# Nanobody substitutions against an ABC transporter substrate-binding protein

The target was an ABC transporter substrate-binding protein from an Alphaproteobacteria bacterium.

Target sequence: MIQRLLLLSAFALFFSLIEGTPRSLAATNDPASIVSDLGSRAIAAMPNGDTAAANQKRFRELFRQYFDVEACARFALGTYWRTATAVQRQEFVELYEDYVIVGYSTALRALGGASFEVLGSQSDGEAVTVSSRVQINGGAAIRVNWRLNPTNHGYKVTDVLVNGISTASTQHSELVSVIQRHNGHVPSLLVAMREKNASNGILR

Starting nanobody, numbered sequentially rather than by an antibody scheme: EVQLVESGGGLVQAGGSLRLFCAASGFTEGDGLQAWLRQAPGKRREWVALIILFGIPVYADSVKDRFTISRDNAKNTVSLQMNSLKPEDTAIYFCARDINGFTILWGQGTQVTVSS

The predicted pose of the binder on its target:
């Protein structure tokens, strides 16, 4: 009886140590572990009385660390990336980052008390898709799939699919529609993005 | 002062449909969270539908495939199409909007009553 109680105590301590162990060093190149780490840190960055600026700064750091930001930005502009000048591309990448950070921090904040769980991973050529679930408190579970591509700095996220809908494709459609409303004029998108950031308005 | 105004509520027979609207006034429409929630008498407020991450709709399991959230940027409105209504859908429905990552604006609510 005493020996069985000691074994159960050791099991409980072992599970606690495993769950509490930092995963960053041993699994930084493993896509499933990368997504698990990102999800845990994004939940920890949820607002709990902090300012909007402080939360956006934390999400910006996460975005830069886990995402291939330039690849995401390039996909978002599509064919208009080639018509942009080098200076315009550089400014777009900065404005795109702000655009994405507002979107993600707003979404995570509204979910309040959500939990996050990695379900598995699957190779898709050189890319890896990591499946996950976000459980909304009092609501439905949201299926979130992460596309990661290999880079010189390990795997980085290039797309997030929410219930099968690509955020990369949605961003592309929104940003390109602004350019098209302005006769294909990329600088008009940059003006619209600056104004959206300054006034918390919409892309016009 | 910024306000959200819900409309389109009312009494409907089970199996029927309603469309709710949420209009924003007194500010330029942003791309923040746009959501519908509901609160039945004596129950906690629950999420019904939301638009997140650049226009992606998300639904509660209880309303999935029956309700559709939509956004009309030209009219600065968000709507909720509710089909195949059930008595358990009876609640006050609120629209909500997060415009800066911290401030959630709430409407006053619109009553939906589904009779059997």
């Amino acid at each position: 009886m005493i020996q069985r109680l000691l074994l159960l105590s050791a099991f409980a301590l072992f599970f606690s140590l495993i769950e509490g162990t930092p995963r960053s060093l041993a699994a930084t190149n493993d896509p499933a572990s990368i997504v698990s780490d990102l999800g845990s840190r994004a939940i920890a960055a949820m607002p709990n009385g902090d300012t909007a600026a402080a939360n956006q700064k934390r999400f910006r750091e996460l975005f830069r660390q886990y995402f291939d930001v330039e690849a995401c930005a390039r996909f978002a502009l599509g064919t208009y990336w080639r018509t942009a000048t080098a200076v315009q591309r550089q400014e777009f990448v900065e404005l795109y980052e702000d655009y994405v950070i507002v979107g993600y921090s707003t979404a995570l904040r509204a979910l309040g008390g959500a939990s996050f769980e990695v379900l598995g991973s699957q190779s898709d050529g050189e890319a890896v898709t990591v499946s996950s679930r976000v459980q909304i408190n009092g609501g439905a579970a949201i299926r979130v799939n992460w596309r990661l591509n290999p880079t010189n700095h390990g795997y980085k996220v290039t797309d997030v699919l929410v219930n099968g809908i690509s955020t990369a494709s949605t961003q592309h459609s929104e940003l390109v529609s602004v350019i098209q409303r302005h006769n294909g004029h990329v600088p008009s998108l940059l003006v619209a993005m600056r104004e959206k950031n300054a006034s918390n308005g919409i892309l016009r | 002062e910024v306000q959200l105004v819900e409309s389109g509520g009312g009494l409907v027979q089970a199996g029927g449909s309603l469309r709710l609207f949420c209009a924003a006034s007194g500010f330029t429409e942003g791309d923040g969270l746009q959501a519908w929630l509901r609160q039945a008498p004596g129950k906690r407020r629950e999420w019904v539908a939301l638009i997140i991450l650049f226009g992606i709709p998300v639904y509660a399991d209880s309303v999935k495939d029956r309700f559709t959230i939509s956004r009309d940027n030209a009219k600065n409105t968000v709507s909720l199409q509710m089909n195949s209504l059930k008595p358990e859908d009876t609640a006050i429905y609120f629209c909500a909007r997060d415009i800066n990552g911290f401030t959630i604006l709430w409407g006053q609510g619109t009553q939906v009553t589904v009779s059997s």

All structures and outcomes were computed, so each verdict came from a predicted interface rather than an experiment.

## Contacts across the three binding loops

The first design changed binder Tyr59 to Trp in CDR2, where the tyrosine only grazed target Ala140. It scored level with the starting nanobody, which remained the reference, the best design so far and the base for each new substitution. Trp59 grazed the same alanine, so the larger ring apparently found nothing more to cover.

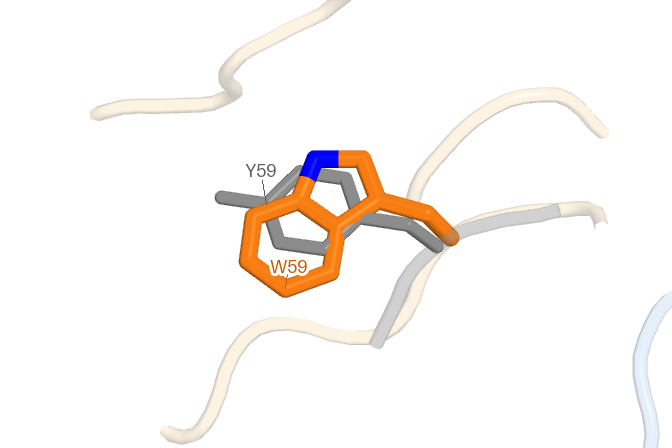
Tyr59 to Trp, with the old side chain gray and the new one orange; target residues, blue in these close-ups, are too distant to appear here. Dashes in these pictures mark polar contacts in a single prediction; the text follows the consensus of the predictions, so the two can differ.

In CDR1, Leu33, which rested on target Ala110, was changed to Phe. Predicted binding was about the same. The pose shifted, but Phe33 still lay against Ala110, suggesting that either hydrophobic side chain could cover this small residue.

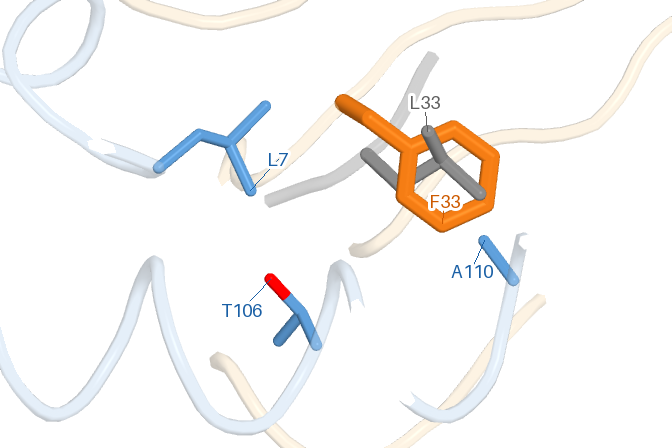
Leu33 to Phe, with target Leu7, Thr106 and Ala110.

Binder Asp31 lay against target Lys196 and near the like charge of target Glu174. Changing Asp31 to Glu made no appreciable difference. The longer side chain reached target Tyr99 and formed a salt bridge with Lys196, but it stayed close to Glu174, and that repulsion may have limited any benefit.

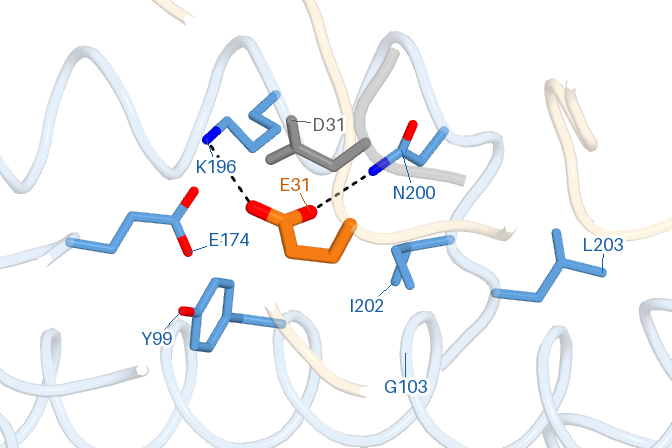
Asp31 to Glu, with target residues including Tyr99, Glu174 and Lys196.

Gly101 to Asn added a side chain at a CDR3 position whose backbone hydrogen-bonded to target Arg109. The design scored on a par with the reference. Asn101 bonded instead to target Thr106 and the backbone of target Asn200, probably an even trade of polar contacts.

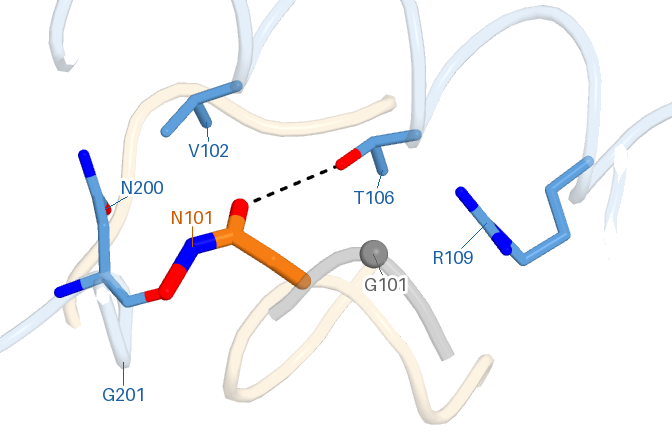
Gly101 to Asn, with target Thr106, Arg109 and Asn200 among the residues shown.

Also in CDR3, Ile99 to Asp put a charge on a residue that only brushed target Asn200. The result was neither a better nor a poorer predicted binder. Asp99 had no steady partner, and the pose shifted: binder Asn73 met target Ile202, while packing on target Lys196, Thr106 and Ala52 was lost. The contacts did not explain why this cost nothing.

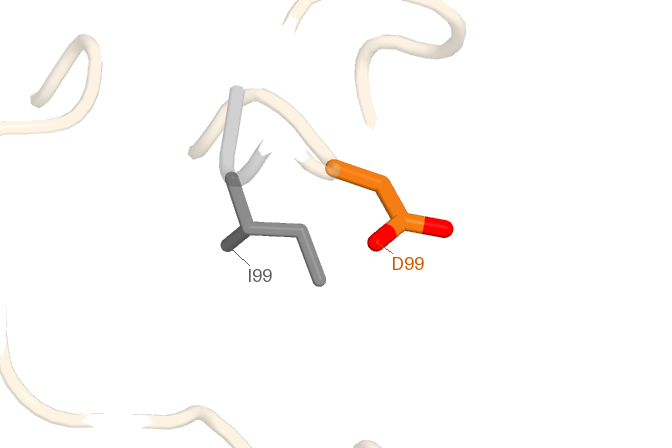
Ile99 to Asp, with the old binder laid onto the new pose and no target residue near enough to draw.

Phe54 in CDR2 sat among target Tyr99, Val100, Gly103, Thr170 and Gln171, all helical residues. With Phe54 changed to Leu, the design scored below the reference. No reliable pose emerged, so its contacts could not be read. Leucine is hydrophobic too, but it may have lacked the broad, flat surface needed to span this site.

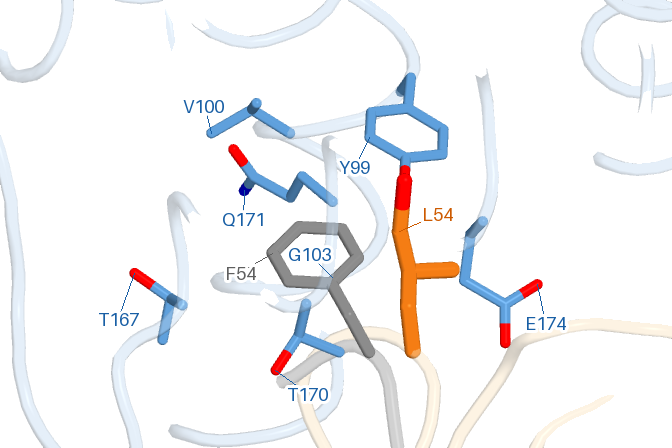
Phe54 to Leu, with target residues including Tyr99, Val100, Gly103, Thr170 and Gln171.

The next substitution was Thr103 to Glu, at a CDR3 position in marginal contact with target Arg109. Predicted binding held steady, and the starting sequence was still the reference. Glu103 remained at the fringe of the arginine without forming a salt bridge, so a nearby opposite charge was apparently not enough.

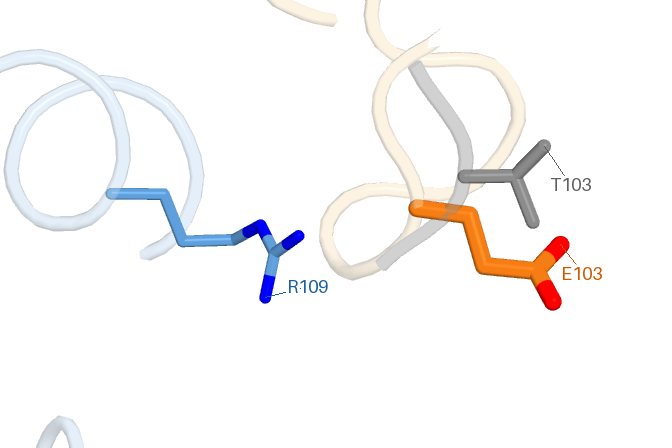
Thr103 to Glu, with target Arg109.

## CDR2 and the hydrophobic surface around target Ala107

Phe54 to Trp enlarged the binder ring that lay against target Tyr99, Val100, Gly103, Thr170 and Gln171. This design was a better predicted binder and became the reference. Trp54 kept those partners and added target Tyr104 and Thr167, and in the shifted pose the backbone of binder Leu53 hydrogen-bonded to Thr170. Taken with the leucine result, this suggested that the site rewarded a large aromatic face, for which target Gly103, having no side chain, may have left room.

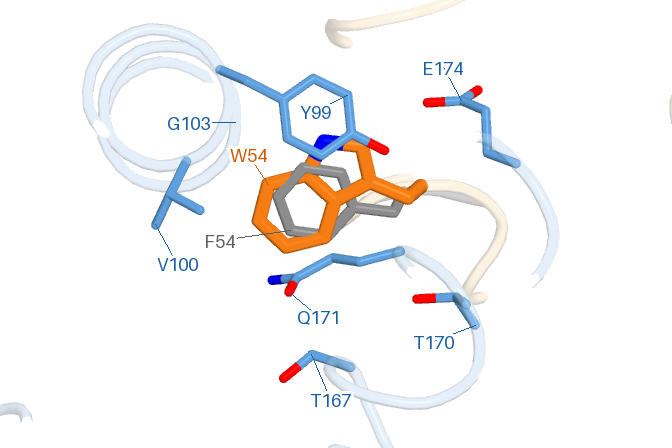
Phe54 to Trp, with target residues including Tyr99, Gly103, Thr167 and Thr170.

With Trp54 carried forward, binder Ile52, which pressed against target Ala107, was shortened to Val. The design scored below the reference. Val52 still touched Ala107, so the list of partners offered no explanation, though a side chain one carbon smaller may have packed more loosely.

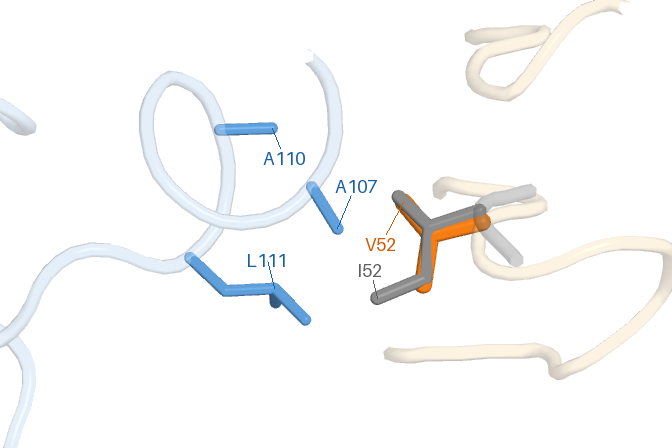
Ile52 to Val, with target Ala107, Ala110 and Leu111.

Ile52 to Thr placed a hydroxyl group at the same contact with target Ala107. This was a far poorer predicted binder, and it could not be placed on the target with confidence. Threonine is close to valine in shape, so the larger loss pointed to the cost of burying a polar group against a nonpolar surface.

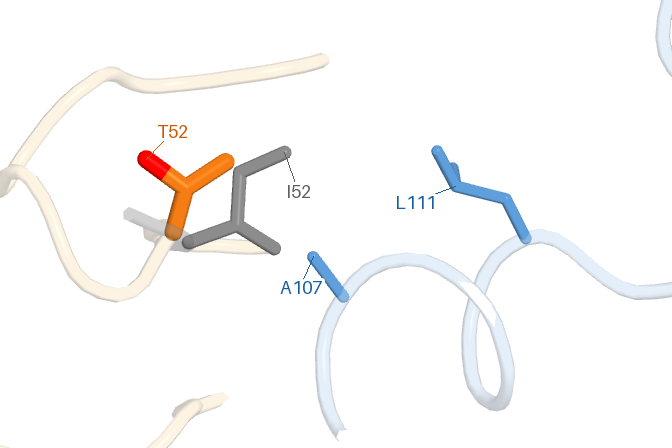
Ile52 to Thr, laid onto the earlier design's pose, with target Ala107 and Leu111.

Further along CDR2, Ile56 touched target Val162, Ile165 and Thr167. Substituting Ile56 to Val gave a poorer predicted binder. Val56 retained Val162 and Ile165 but no longer reached Thr167, while binder Asn100 gained a contact with target Asn200. The shorter side chain probably covered this mostly hydrophobic patch less fully.

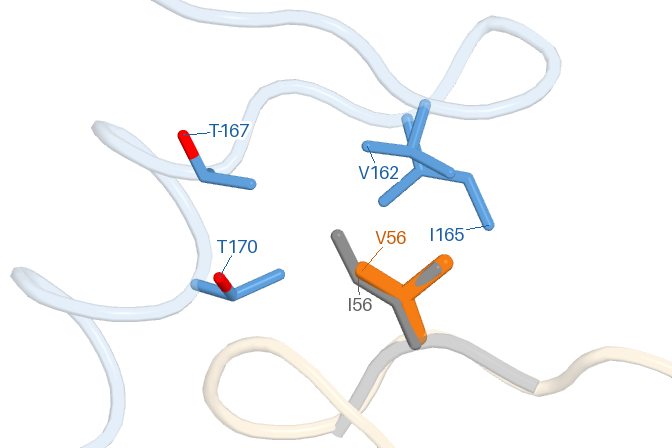
Ile56 to Val, with target Val162, Ile165, Thr167 and Thr170.

Leu50 to Gln introduced an amide at a CDR2 position that only skimmed target Leu111. It scored below the reference. Gln50 made glancing contacts with target Ala107, Ala110 and Leu111, the pose moved, and target Thr170 lost both its hydrogen bond from binder Leu53 and its packing with Trp54. Leucine may have helped to seat the loop despite making little direct contact.

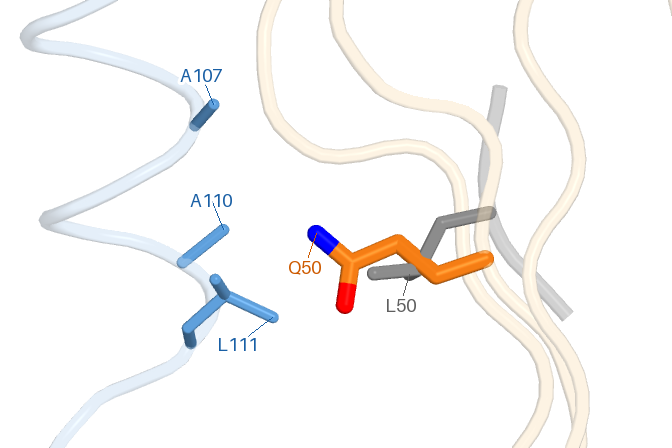
Leu50 to Gln, with target Ala107, Ala110 and Leu111.

## CDR1 and its neighboring loops

Glu29 in CDR1, which hydrogen-bonded through its backbone to target Lys196, was changed to Trp. The design scored above the reference and replaced it, now carrying Trp29 and Trp54. The new ring lay against target Tyr99, Val178, Ala192 and Lys196. Nearby, binder Phe27 met target Arg181, the backbone of binder Gly30 bonded to target Glu174, and binder Asp31 reached Tyr99. The indole probably covered nonpolar surface that glutamate could not use, drawing the rest of the loop closer.

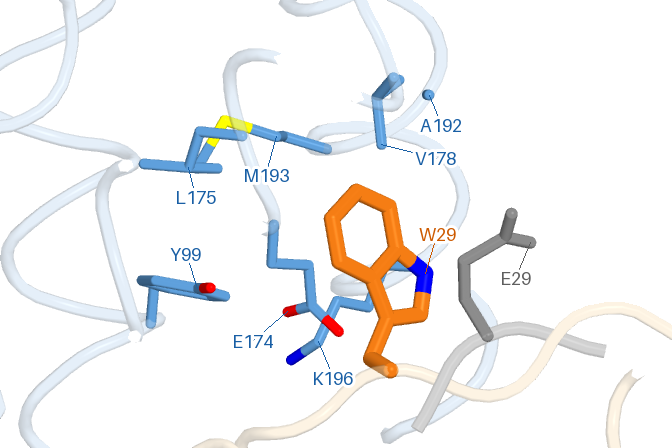
Glu29 to Trp, with target residues including Tyr99, Val178, Ala192 and Lys196.

Back in CDR2, Ile52 to Trp brought a large ring to the contact with target Ala107. It scored far below the reference and yielded no dependable pose. The ring was probably too bulky for the space against the helix. Together with valine and threonine, it suggested a snug, nonpolar site of about isoleucine's size.

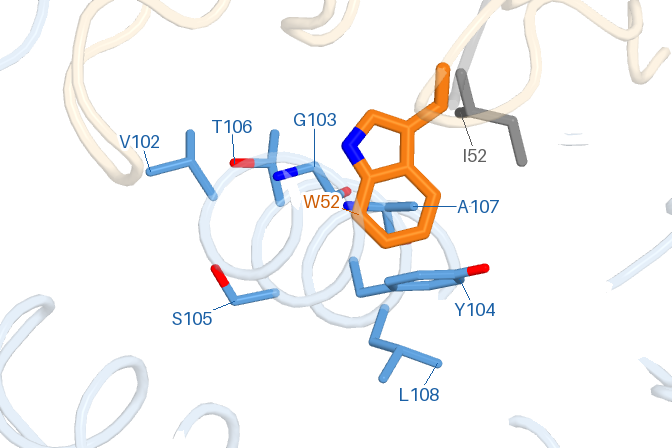
Ile52 to Trp, laid onto the earlier design's pose, with target Val102 through Leu108.

In the current reference, binder Ile56 rested on target Val162 and Ile165. Ile56 to Leu, which kept the size but moved the branch point, made a poorer predicted binder. Leu56 held Val162 but exchanged Ile165 for target Ile142. Elsewhere, binder Trp47 lost target Ile136 and Gly139, and binder Leu53 lost target Thr167, although binder Phe27 and Ile52 gained target Val178 and Leu111, respectively. Shape as well as size seemed to matter at position 56.

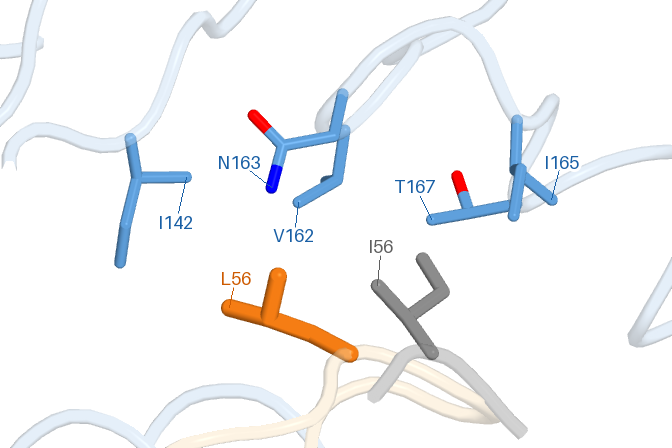
Ile56 to Leu, with target residues including Ile142, Val162 and Ile165.

Gly101 to Asp placed an acid at the CDR3 position whose backbone bonded to target Arg109. The design roughly matched the reference and was not carried forward. Asp101 gave up that bond, settled against target Ala52 and hydrogen-bonded to target Gln56. As with asparagine, the loop appeared to swap polar partners without net gain.

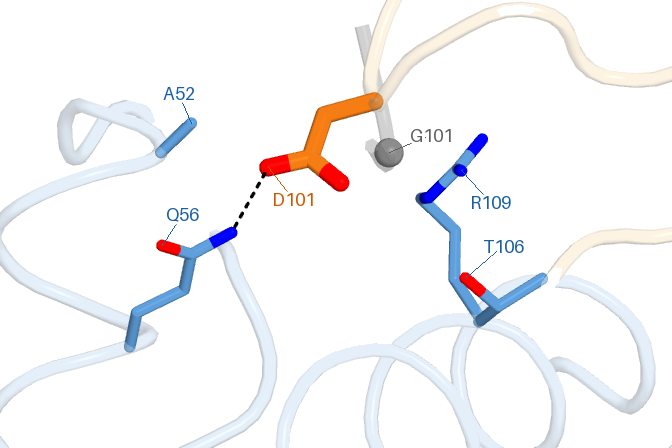
Gly101 to Asp, with target Ala52, Gln56, Thr106 and Arg109.

Gly32 in CDR1 made only faint contact with target Thr106. Changing Gly32 to His produced a better predicted binder, which became the reference. His32 fitted against target Tyr99, Val102, Gly103 and Thr106, and hydrogen-bonded to the Gly103 backbone and to target Asn200. The backbones of binder Trp29 and Ile99 also bonded to target Lys196, and Trp54 reached target Glu174. Binder Asp31 lost its packing on Tyr99 and Val102 and its salt bridge with Lys196. Filling a gap with a ring that could both pack and hydrogen-bond probably outweighed those losses.

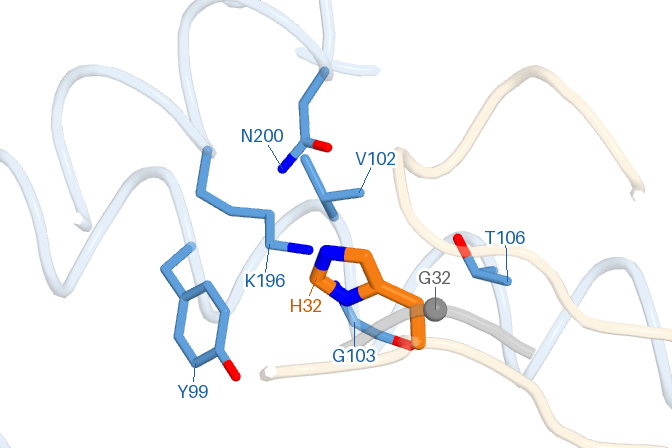
Gly32 to His, with target Tyr99, Val102, Gly103, Thr106, Lys196 and Asn200.

Ile99 to Asp was then repeated, now that the backbone of this CDR3 residue bonded to target Lys196. The design scored below the reference, so isoleucine stayed. Asp99 lost the bond and only brushed target Asn200. Binder Phe102 came away from Asn200, and Trp54 traded target Glu174 for Thr167. A previously neutral substitution had become costly, plausibly because position 99 now had an interaction to lose.

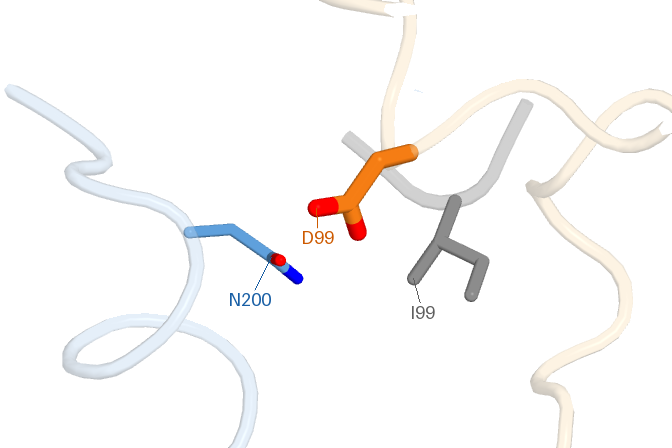
Ile99 to Asp, with the old binder laid onto the new pose and target Asn200 shown.

## The interface as a whole

The best design overall combined Phe54 to Trp, Glu29 to Trp and Gly32 to His. It was a far better predicted binder than the starting nanobody, and its interface was modelled with confidence.

Final sequence: EVQLVESGGGLVQAGGSLRLFCAASGFTWGDHLQAWLRQAPGKRREWVALIILWGIPVYADSVKDRFTISRDNAKNTVSLQMNSLKPEDTAIYFCARDINGFTILWGQGTQVTVSS

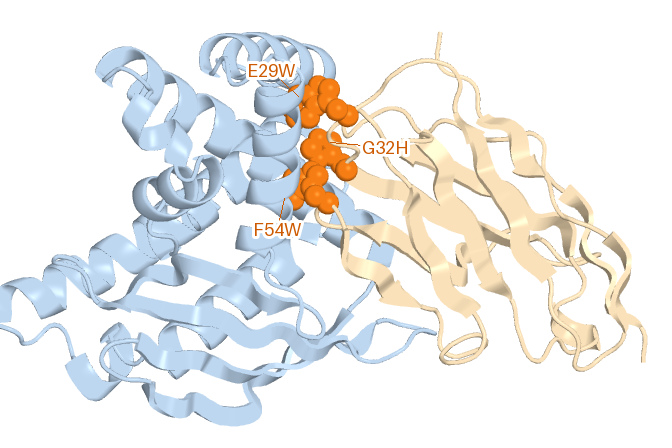
The final complex, with the target pale blue, the binder pale orange and the side chains that differ from the start as orange spheres.

The predictions favored rings at three binder positions gathered around target Tyr99. Position 54 did best with tryptophan, which in the final model hydrogen-bonded to Tyr99 and spanned the helical surface from target Gly103 to Glu174. Tryptophan at position 29 covered the patch formed by target Leu175, Val178, Ala192 and Met193. Histidine at position 32 supplied both packing and hydrogen bonds where glycine had offered almost nothing.

Elsewhere in CDR2, the predictions favored keeping the aliphatic residues Leu50, Ile52 and Ile56. The changes to avoid were polar side chains at 50 or 52, a smaller or much larger one at 52, a shorter or differently branched one at 56, and leucine in place of the ring at 54. Aspartate at 99 was also disfavored once the three rings were present.

Larger rings at binder positions 33 and 59, and polar or acidic substitutions at 31, 101 and 103, left predicted binding about where it was. What the predictions rewarded on this target was filling unused helical surface while preserving the close hydrophobic fit beside it.